Design review of a minibinder against an EthD domain-containing protein

The target is an EthD domain-containing protein.

Target sequence: MTESQPKREALLALTNPVEGKDAEFKEWYWGTHIPEILALPGFVAARRYRAADSAPDGPHRYTTIYEVEGSATEALDRLFTAGLGMSDTLDLTTLVMIPLVAEG

Starting binder sequence: NLAKELRKKYSPNALWQILFRQTVIDVQELLEETGGNVDEEEVVEKVRELLKEFGQPDSRINFMIEIVRFLIKVYRRKHQ

Predicted starting complex, target first:
Amino acid sequence: MTESQPKREALLALTNPVEGKDAEFKEWYWGTHIPEILALPGFVAARRYRAADSAPDGPHRYTTIYEVEGSATEALDRLFTAGLGMSDTLDLTTLVMIPLVAEG
Amino acid sequence: NLAKELRKKYSPNALWQILFRQTVIDVQELLEETGGNVDEEEVVEKVRELLKEFGQPDSRINFMIEIVRFLIKVYRRKHQ
Repeated sequence: MTESQPKREALLALTNPVEGKDAEFKEWYWGTHIPEILALPGFVAARRYRAADSAPDGPHRYTTIYEVEGSATEALDRLFTAGLGMSDTLDLTTLVMIPLVAEG
Repeated sequence: NLAKELRKKYSPNALWQILFRQTVIDVQELLEETGGNVDEEEVVEKVRELLKEFGQPDSRINFMIEIVRFLIKVYRRKHQ
């Protein structure tokens, strides 16, 4: 056995607020939803990003990168089964979640 | 059939993302067309069978169903 450190994978979450609900979305997403996700097994950190002003045409205003200990695919499945609440301030039609593995 | 062809072309995660977006849109349209007068369990079962046909795992199907129920609930609150 040569591996002695946990492998870190990631979950990429691309989100938009519903039109006109940016403030409400951020209050819920950062204040409630992200903390609830971080309490699930395997989610160890979240880094939050907003689209840069130089790229206003991008399809998502807010990106969160979750650091995952163990399998990101399994962590995403746990997220899907956790029964966490949802907000009508999140635009569900553009939501994207992608598990990522280390490439290097 | 179309589901079989798409399952060959796309990974389950890619299919789920397409199905998720389309299901949200379709349910929202159905709610607008009916004024929220839908049989929730009938809608849920149609969505479940669709995602099964596209080979989606239970965890993603169950999450989609939670979203469908959420969409119906939000619509009905806004239009009471």

Every structure and effect described here is a computational prediction, and none has been confirmed by experiment.

Trial 1. With F70→D, the binder is predicted to bind far more weakly than the starting design, which serves as the template. F70 sits in the binder's helix 4 and lies against the target loop residues M86, S87 and D88. With aspartate in its place, no reliable bound structure emerges. The mutation removes a broad nonpolar ring and puts a negative charge where the target's own D88 could repel it, and either change may contribute. The template keeps F70.

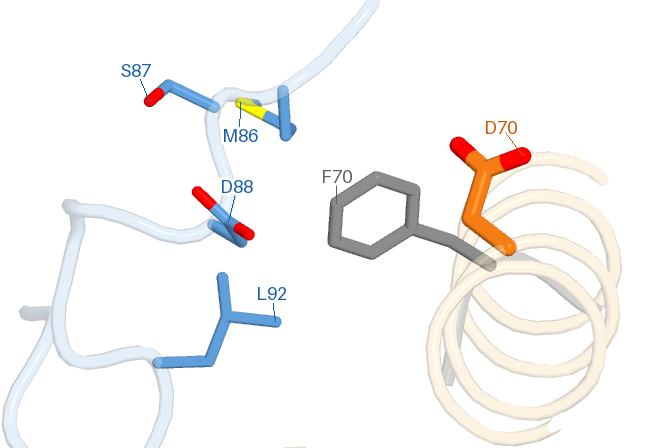
F70→D near target M86, S87, D88 and L92, with the old side chain in gray, the new one in orange and target residues in blue. Throughout, dashed lines are the polar contacts of just the one model drawn; the description keeps to bonds found in a majority of the models.

Trial 2. N13→Q, F20→Y and F70→H go in together, and the modelled interface deteriorates sharply. In the binder's helix 2, N13 only grazes target M97 and P99, whereas the longer Q13 hydrogen bonds to the M97 backbone and rests on P99. Binder F20 lies against target L92 and L95; Y20 keeps the L95 contact but meets L92 through a backbone hydrogen bond. In helix 4, H70 holds on to target M86 and loses S87 and D88, while neighboring binder L71 picks up L92. The new hydrogen bonds may be poor compensation for the lost phenylalanine packing, though the blame cannot be assigned to any one mutation. None is retained.

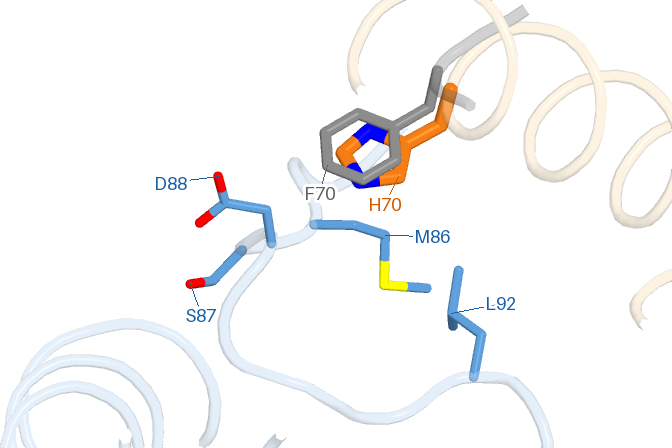
F70→H with target residues M86, S87, D88 and L92.

Trial 3. Predicted affinity decreases with R60→M. Binder R60, in helix 4, leans on F80 in a target helix, and methionine does the same. The visible losses are elsewhere: binder S59 stops packing against target D77, and binder I67 against target L92. Methionine lacks both the charge and the flat guanidinium group of arginine and finds no new partner, so a flexible nonpolar chain alone seems to offer little here. The template is unchanged.

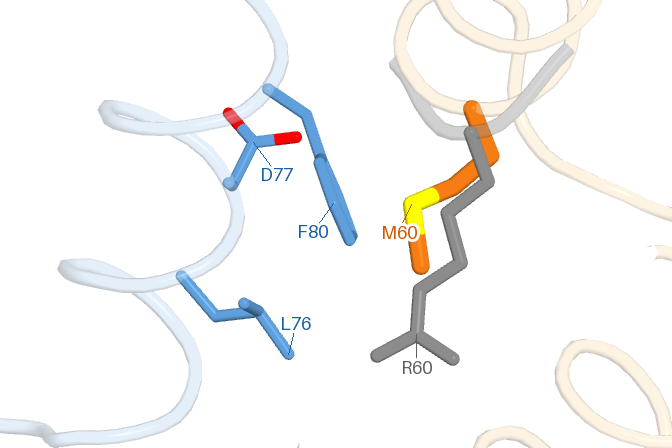
R60→M beside target L76, D77 and F80.

Trial 4. F70→G makes the modelled interaction much weaker. Glycine has no side chain to cover target M86, S87 and D88, and the position loses all stable contact. Elsewhere, binder R60 forms a salt bridge with target D77 and binder F63 reaches target M86, while binder S59 loses its packing on D77. Since glycine adds no charge, this result suggests that losing the ring is costly even without repulsion, although glycine may also loosen the helix. F70 stays.

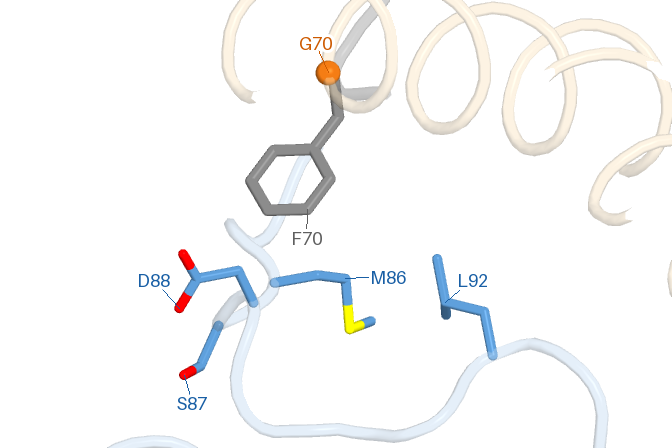
F70→G and the target residues M86, S87, D88 and L92.

Trial 5. N13→D leaves predicted affinity about where it was. The binder's asparagine makes only glancing contact with M97 and P99 on a target strand, and the similarly sized aspartate makes no lasting contact at all. Binder S59 again gives up its packing against target D77. Position 13 apparently contributes too little in this template for the swap to matter, and the mutation is not carried forward.

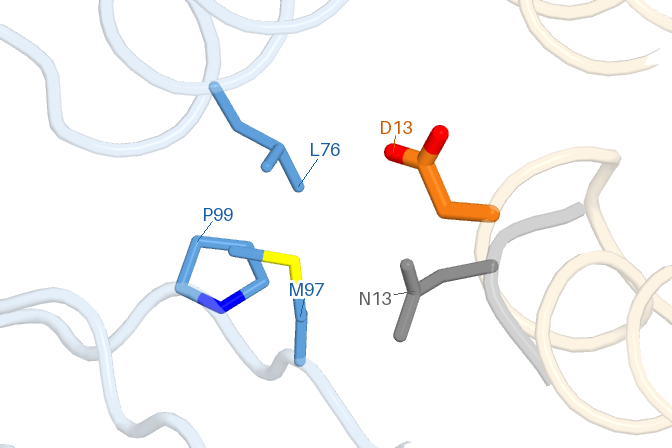
N13→D shown with target L76, M97 and P99.

Trial 6. The combination of F63→L, I67→V and F70→H is expected to be a far weaker binder. These residues occupy successive turns of the binder's helix 4, where F63 meets target F80, I67 meets M86 and L92, and F70 covers M86, S87 and D88. The variant has no dependable placement on the target, so its contacts cannot be read. Each replacement is smaller, and histidine is also more polar, which plausibly thins a continuous nonpolar ridge. Their separate costs are unknown, and all are dropped.

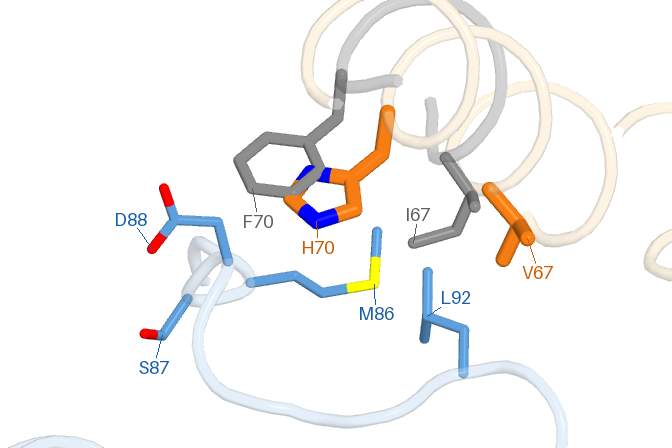
F70→H and I67→V with target M86, S87, D88 and L92.

Trial 7. When F63→L, V74→D and K78→H are combined, predicted affinity falls steeply. All lie in the binder's helix 4: in the template F63 rests on target F80, V74 touches target D88, and K78 has no steady partner. The mutated binder cannot be positioned with confidence. An aspartate at 74 would face the like charge of D88, and leucine at 63 gives up an aromatic contact, but this trial cannot separate those explanations. The starting design remains the template.

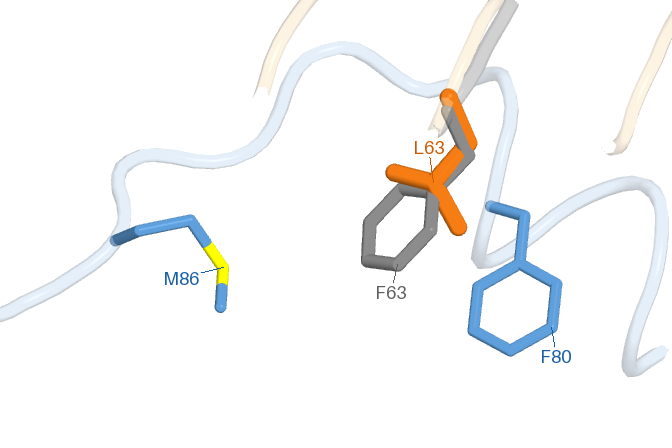
F63→L near target F80 and M86.

Trial 8. With E66→H, the modelled interface improves. The glutamate, in the binder's helix 4, only brushes target F80 and G83. Histidine settles against G83 and hydrogen bonds to the backbone of target L84. Glycine leaves the main chain of this loop accessible, which probably suits a flat ring that can lie close and also offer a polar nitrogen. This design becomes the template.

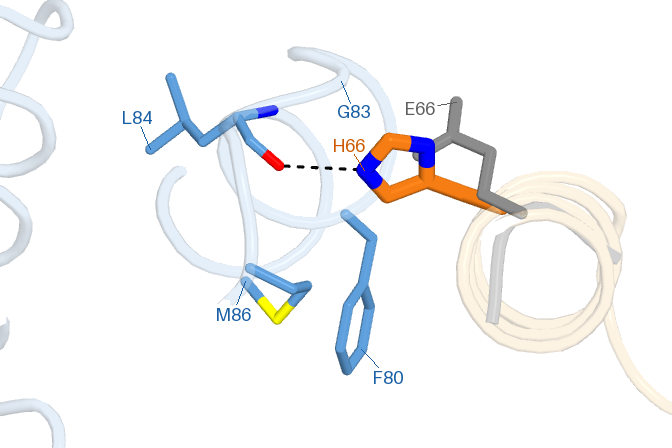
E66→H among target F80, G83, L84 and M86.

Trial 9. The binder carrying R60→Y is predicted to bind more tightly. Where arginine contacts only F80 on the target helix, tyrosine covers both F80 and L76. Over in helix 2, binder N13 also gains a hydrogen bond to the backbone of target M97. Methionine at position 60 did not pick up L76, so the benefit likely comes from a broad, rigid ring spanning the nonpolar patch, more than from removing the charge. Y60 joins H66 in the template.

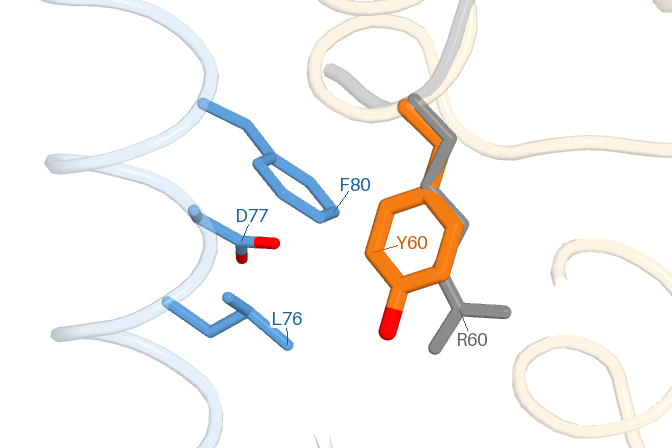
R60→Y beside target L76, D77 and F80.

Trial 10. Q17→N produces no appreciable change in the modelled interaction. From the binder's helix 2, either amide packs against target V96 and hydrogen bonds to the backbone of M97, so the shorter side chain appears able to do the same job on this strand. Other contacts appear as well: binder I25 with target T93, binder F63 with target M86, and a hydrogen bond from binder N62 to the target F80 backbone. They bring no net predicted gain, and the template keeps Q17.

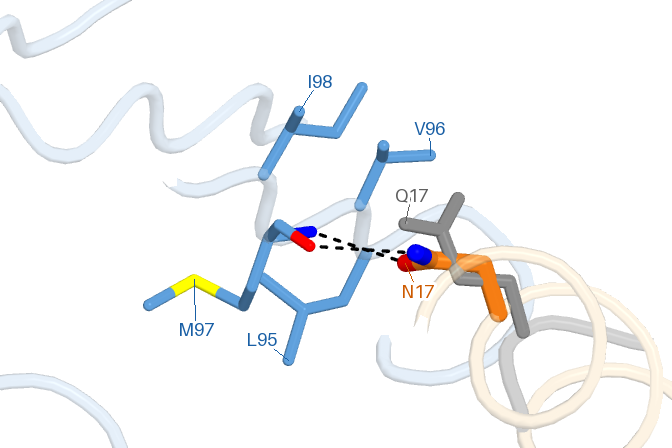
Q17→N along target L95, V96, M97 and I98.

Trial 11. After I18→L, the design is expected to bind about as well as the template. Position 18 is in the binder's helix 2, but neither side chain makes steady contact with the target. A neutral result is reasonable for an exchange of similar nonpolar residues outside the contact surface. I18 is kept.

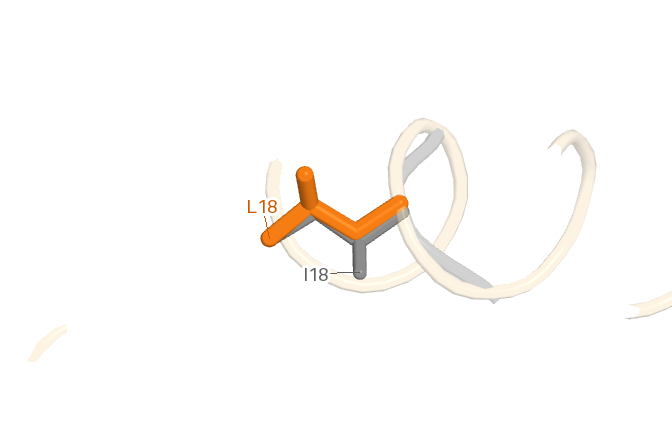
I18→L, with no target residue close enough to be drawn.

Trial 12. Introducing N13→Q, V24→D and K78→R makes the modelled interaction far weaker. In the current template, binder N13 hydrogen bonds to the target M97 backbone, binder V24 in helix 2 packs against target L92, and binder K78 now forms a salt bridge with target D88. The variant yields no trustworthy complex. V24→D is the likeliest cause on chemical grounds, since it puts a charge against a leucine while the other mutations preserve an amide and a positive charge. It is not tested alone, however, and the whole set is discarded.

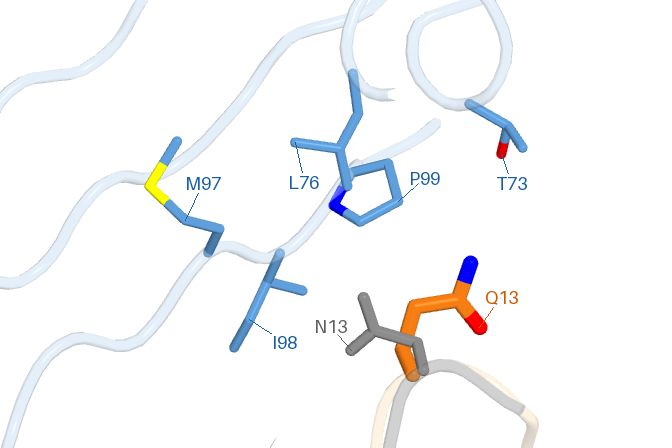
N13→Q with target T73, L76, M97, I98 and P99.

Trial 13. Predicted affinity holds roughly steady with Q28→N. Binder Q28, in helix 2, just skims target T93, and the shorter asparagine has no persistent contact. So marginal an interaction probably contributes little. The template stays as it is.

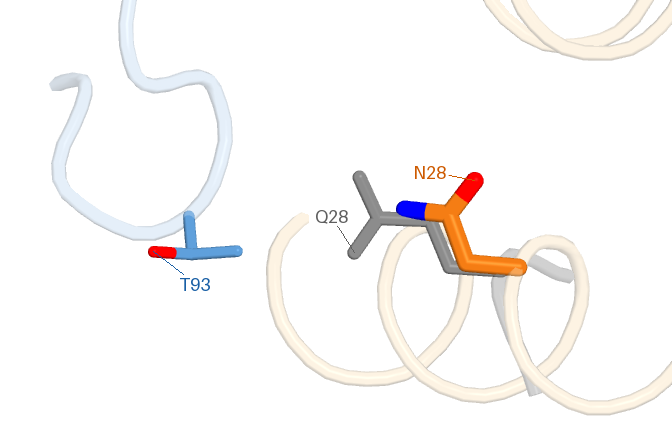
Q28→N near target T93.

Trial 14. Together, A3→P, W16→F and M64→A give a design expected to be a stronger binder. Only position 16, in the binder's helix 2, touches the target, and phenylalanine rests on F80 as tryptophan did. Position 3 in helix 1 and position 64 in helix 4 have no steady target contact before or after. Binder F63 gains a contact with target L95, while binder Q17 loses its hydrogen bond to the M97 backbone. Smaller side chains at 16 and 64 may let the helices settle differently, but the contacts do not clearly explain the gain, and no single mutation can take the credit. All three enter the template.

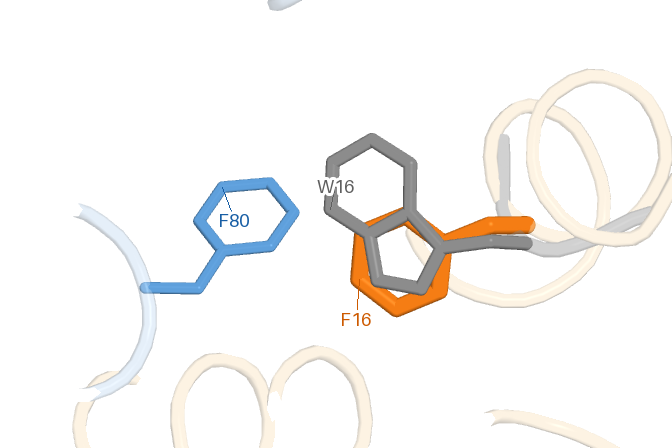
W16→F against target F80.

Trial 15. With S59→N, the modelled interface deteriorates. Serine and asparagine at this position in the binder's helix 4 both pack against target D77 and hydrogen bond to it, so the contacts do not account for the loss. The bulkier amide may simply fit less comfortably against the target helix. S59 is retained.

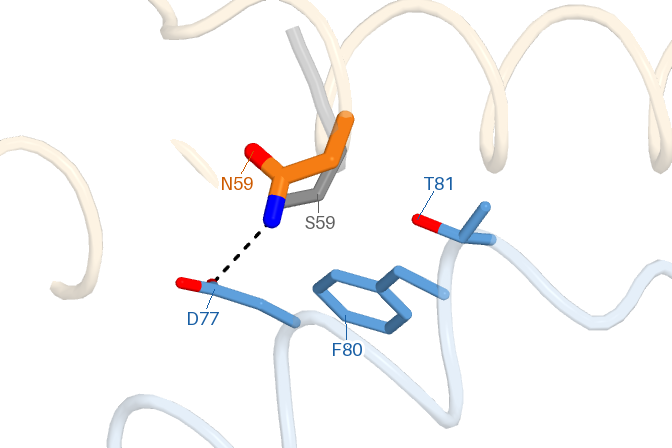
S59→N beside target D77, F80 and T81.

Trial 16. F70→A lowers predicted affinity. In this template the binder's ring reaches target L92 as well as M86, S87 and D88. Alanine holds none of these contacts, and binder V74 also loses touch with D88. Because alanine is uncharged and favors helices, the result points to the missing ring itself. The decline is milder than with glycine or aspartate, though those were made on an earlier template. F70 remains in place.

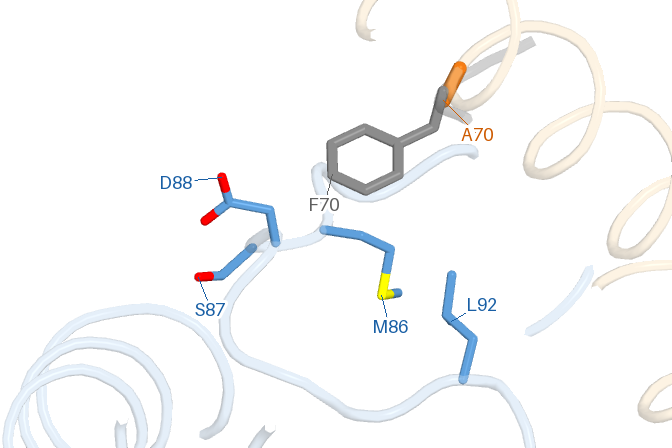
F70→A with target M86, S87, D88 and L92.

Trial 17. The F63→R variant is predicted to bind much more weakly. Binder F63 lies against both F80 and L95 of the target, and with arginine there no credible binding mode is found. The mutation probably costs both an aromatic contact and the penalty of bringing a charge into nonpolar surroundings. The template keeps F63.

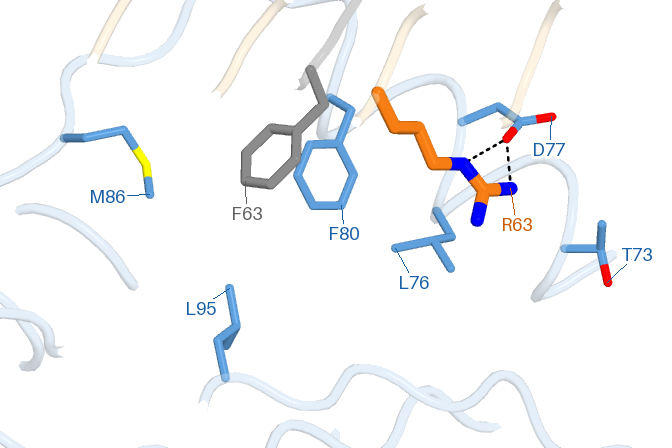
F63→R amid target T73, L76, D77, F80, M86 and L95.

The best design is the template from trial 14, which carries A3→P, W16→F, R60→Y, M64→A and E66→H. It is predicted to bind far more tightly than the starting design, and its interface is modelled with confidence.

Final binder sequence: NLPKELRKKYSPNALFQILFRQTVIDVQELLEETGGNVDEEEVVEKVRELLKEFGQPDSYINFAIHIVRFLIKVYRRKHQ

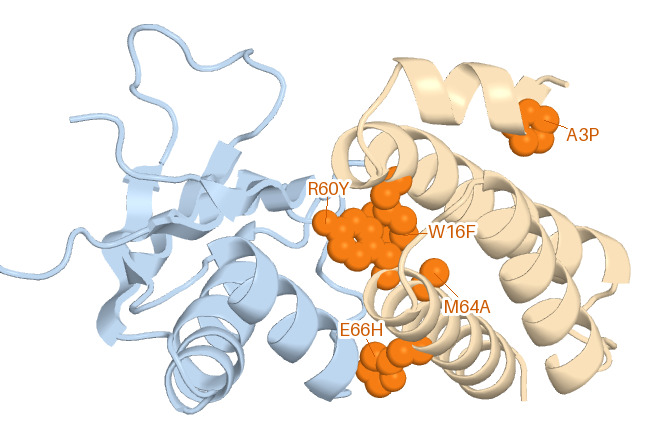
The whole final complex, with the target in pale blue, the binder in pale orange and the side chains that differ from the start as orange spheres.

For this target, the predictions favor a nonpolar, largely aromatic face built from the binder's helices 2 and 4. Phenylalanine at binder position 70 covers target M86, S87, D88 and L92, phenylalanine at 63 meets F80 and L95, and tyrosine at 60 spans L76 and F80. These choices are each supported by single mutations. Position 16 accommodates either tryptophan or phenylalanine against target F80. Binder F20, V24 and I67 complete the packing around target L92, although they are only mutated in combinations.

Around that face, the predictions favor histidine at binder position 66, against target G83 and the L84 backbone, and a small serine at 59, beside target D77. In the final model, binder R77 and K78 form salt bridges with target D88 and binder N13 hydrogen bonds to the target M97 backbone, but the individual value of these contacts is not established. Conservative changes at binder positions 17, 18 and 28 make little predicted difference.

The predictions argue against shrinking or charging binder position 70, placing arginine at 63, using methionine at 60, or enlarging 59 to asparagine. Aspartate at 24 or 74 is also suspect, with the caution that each appears only alongside other mutations. Added hydrogen bonds seem most useful when they leave the nonpolar packing intact.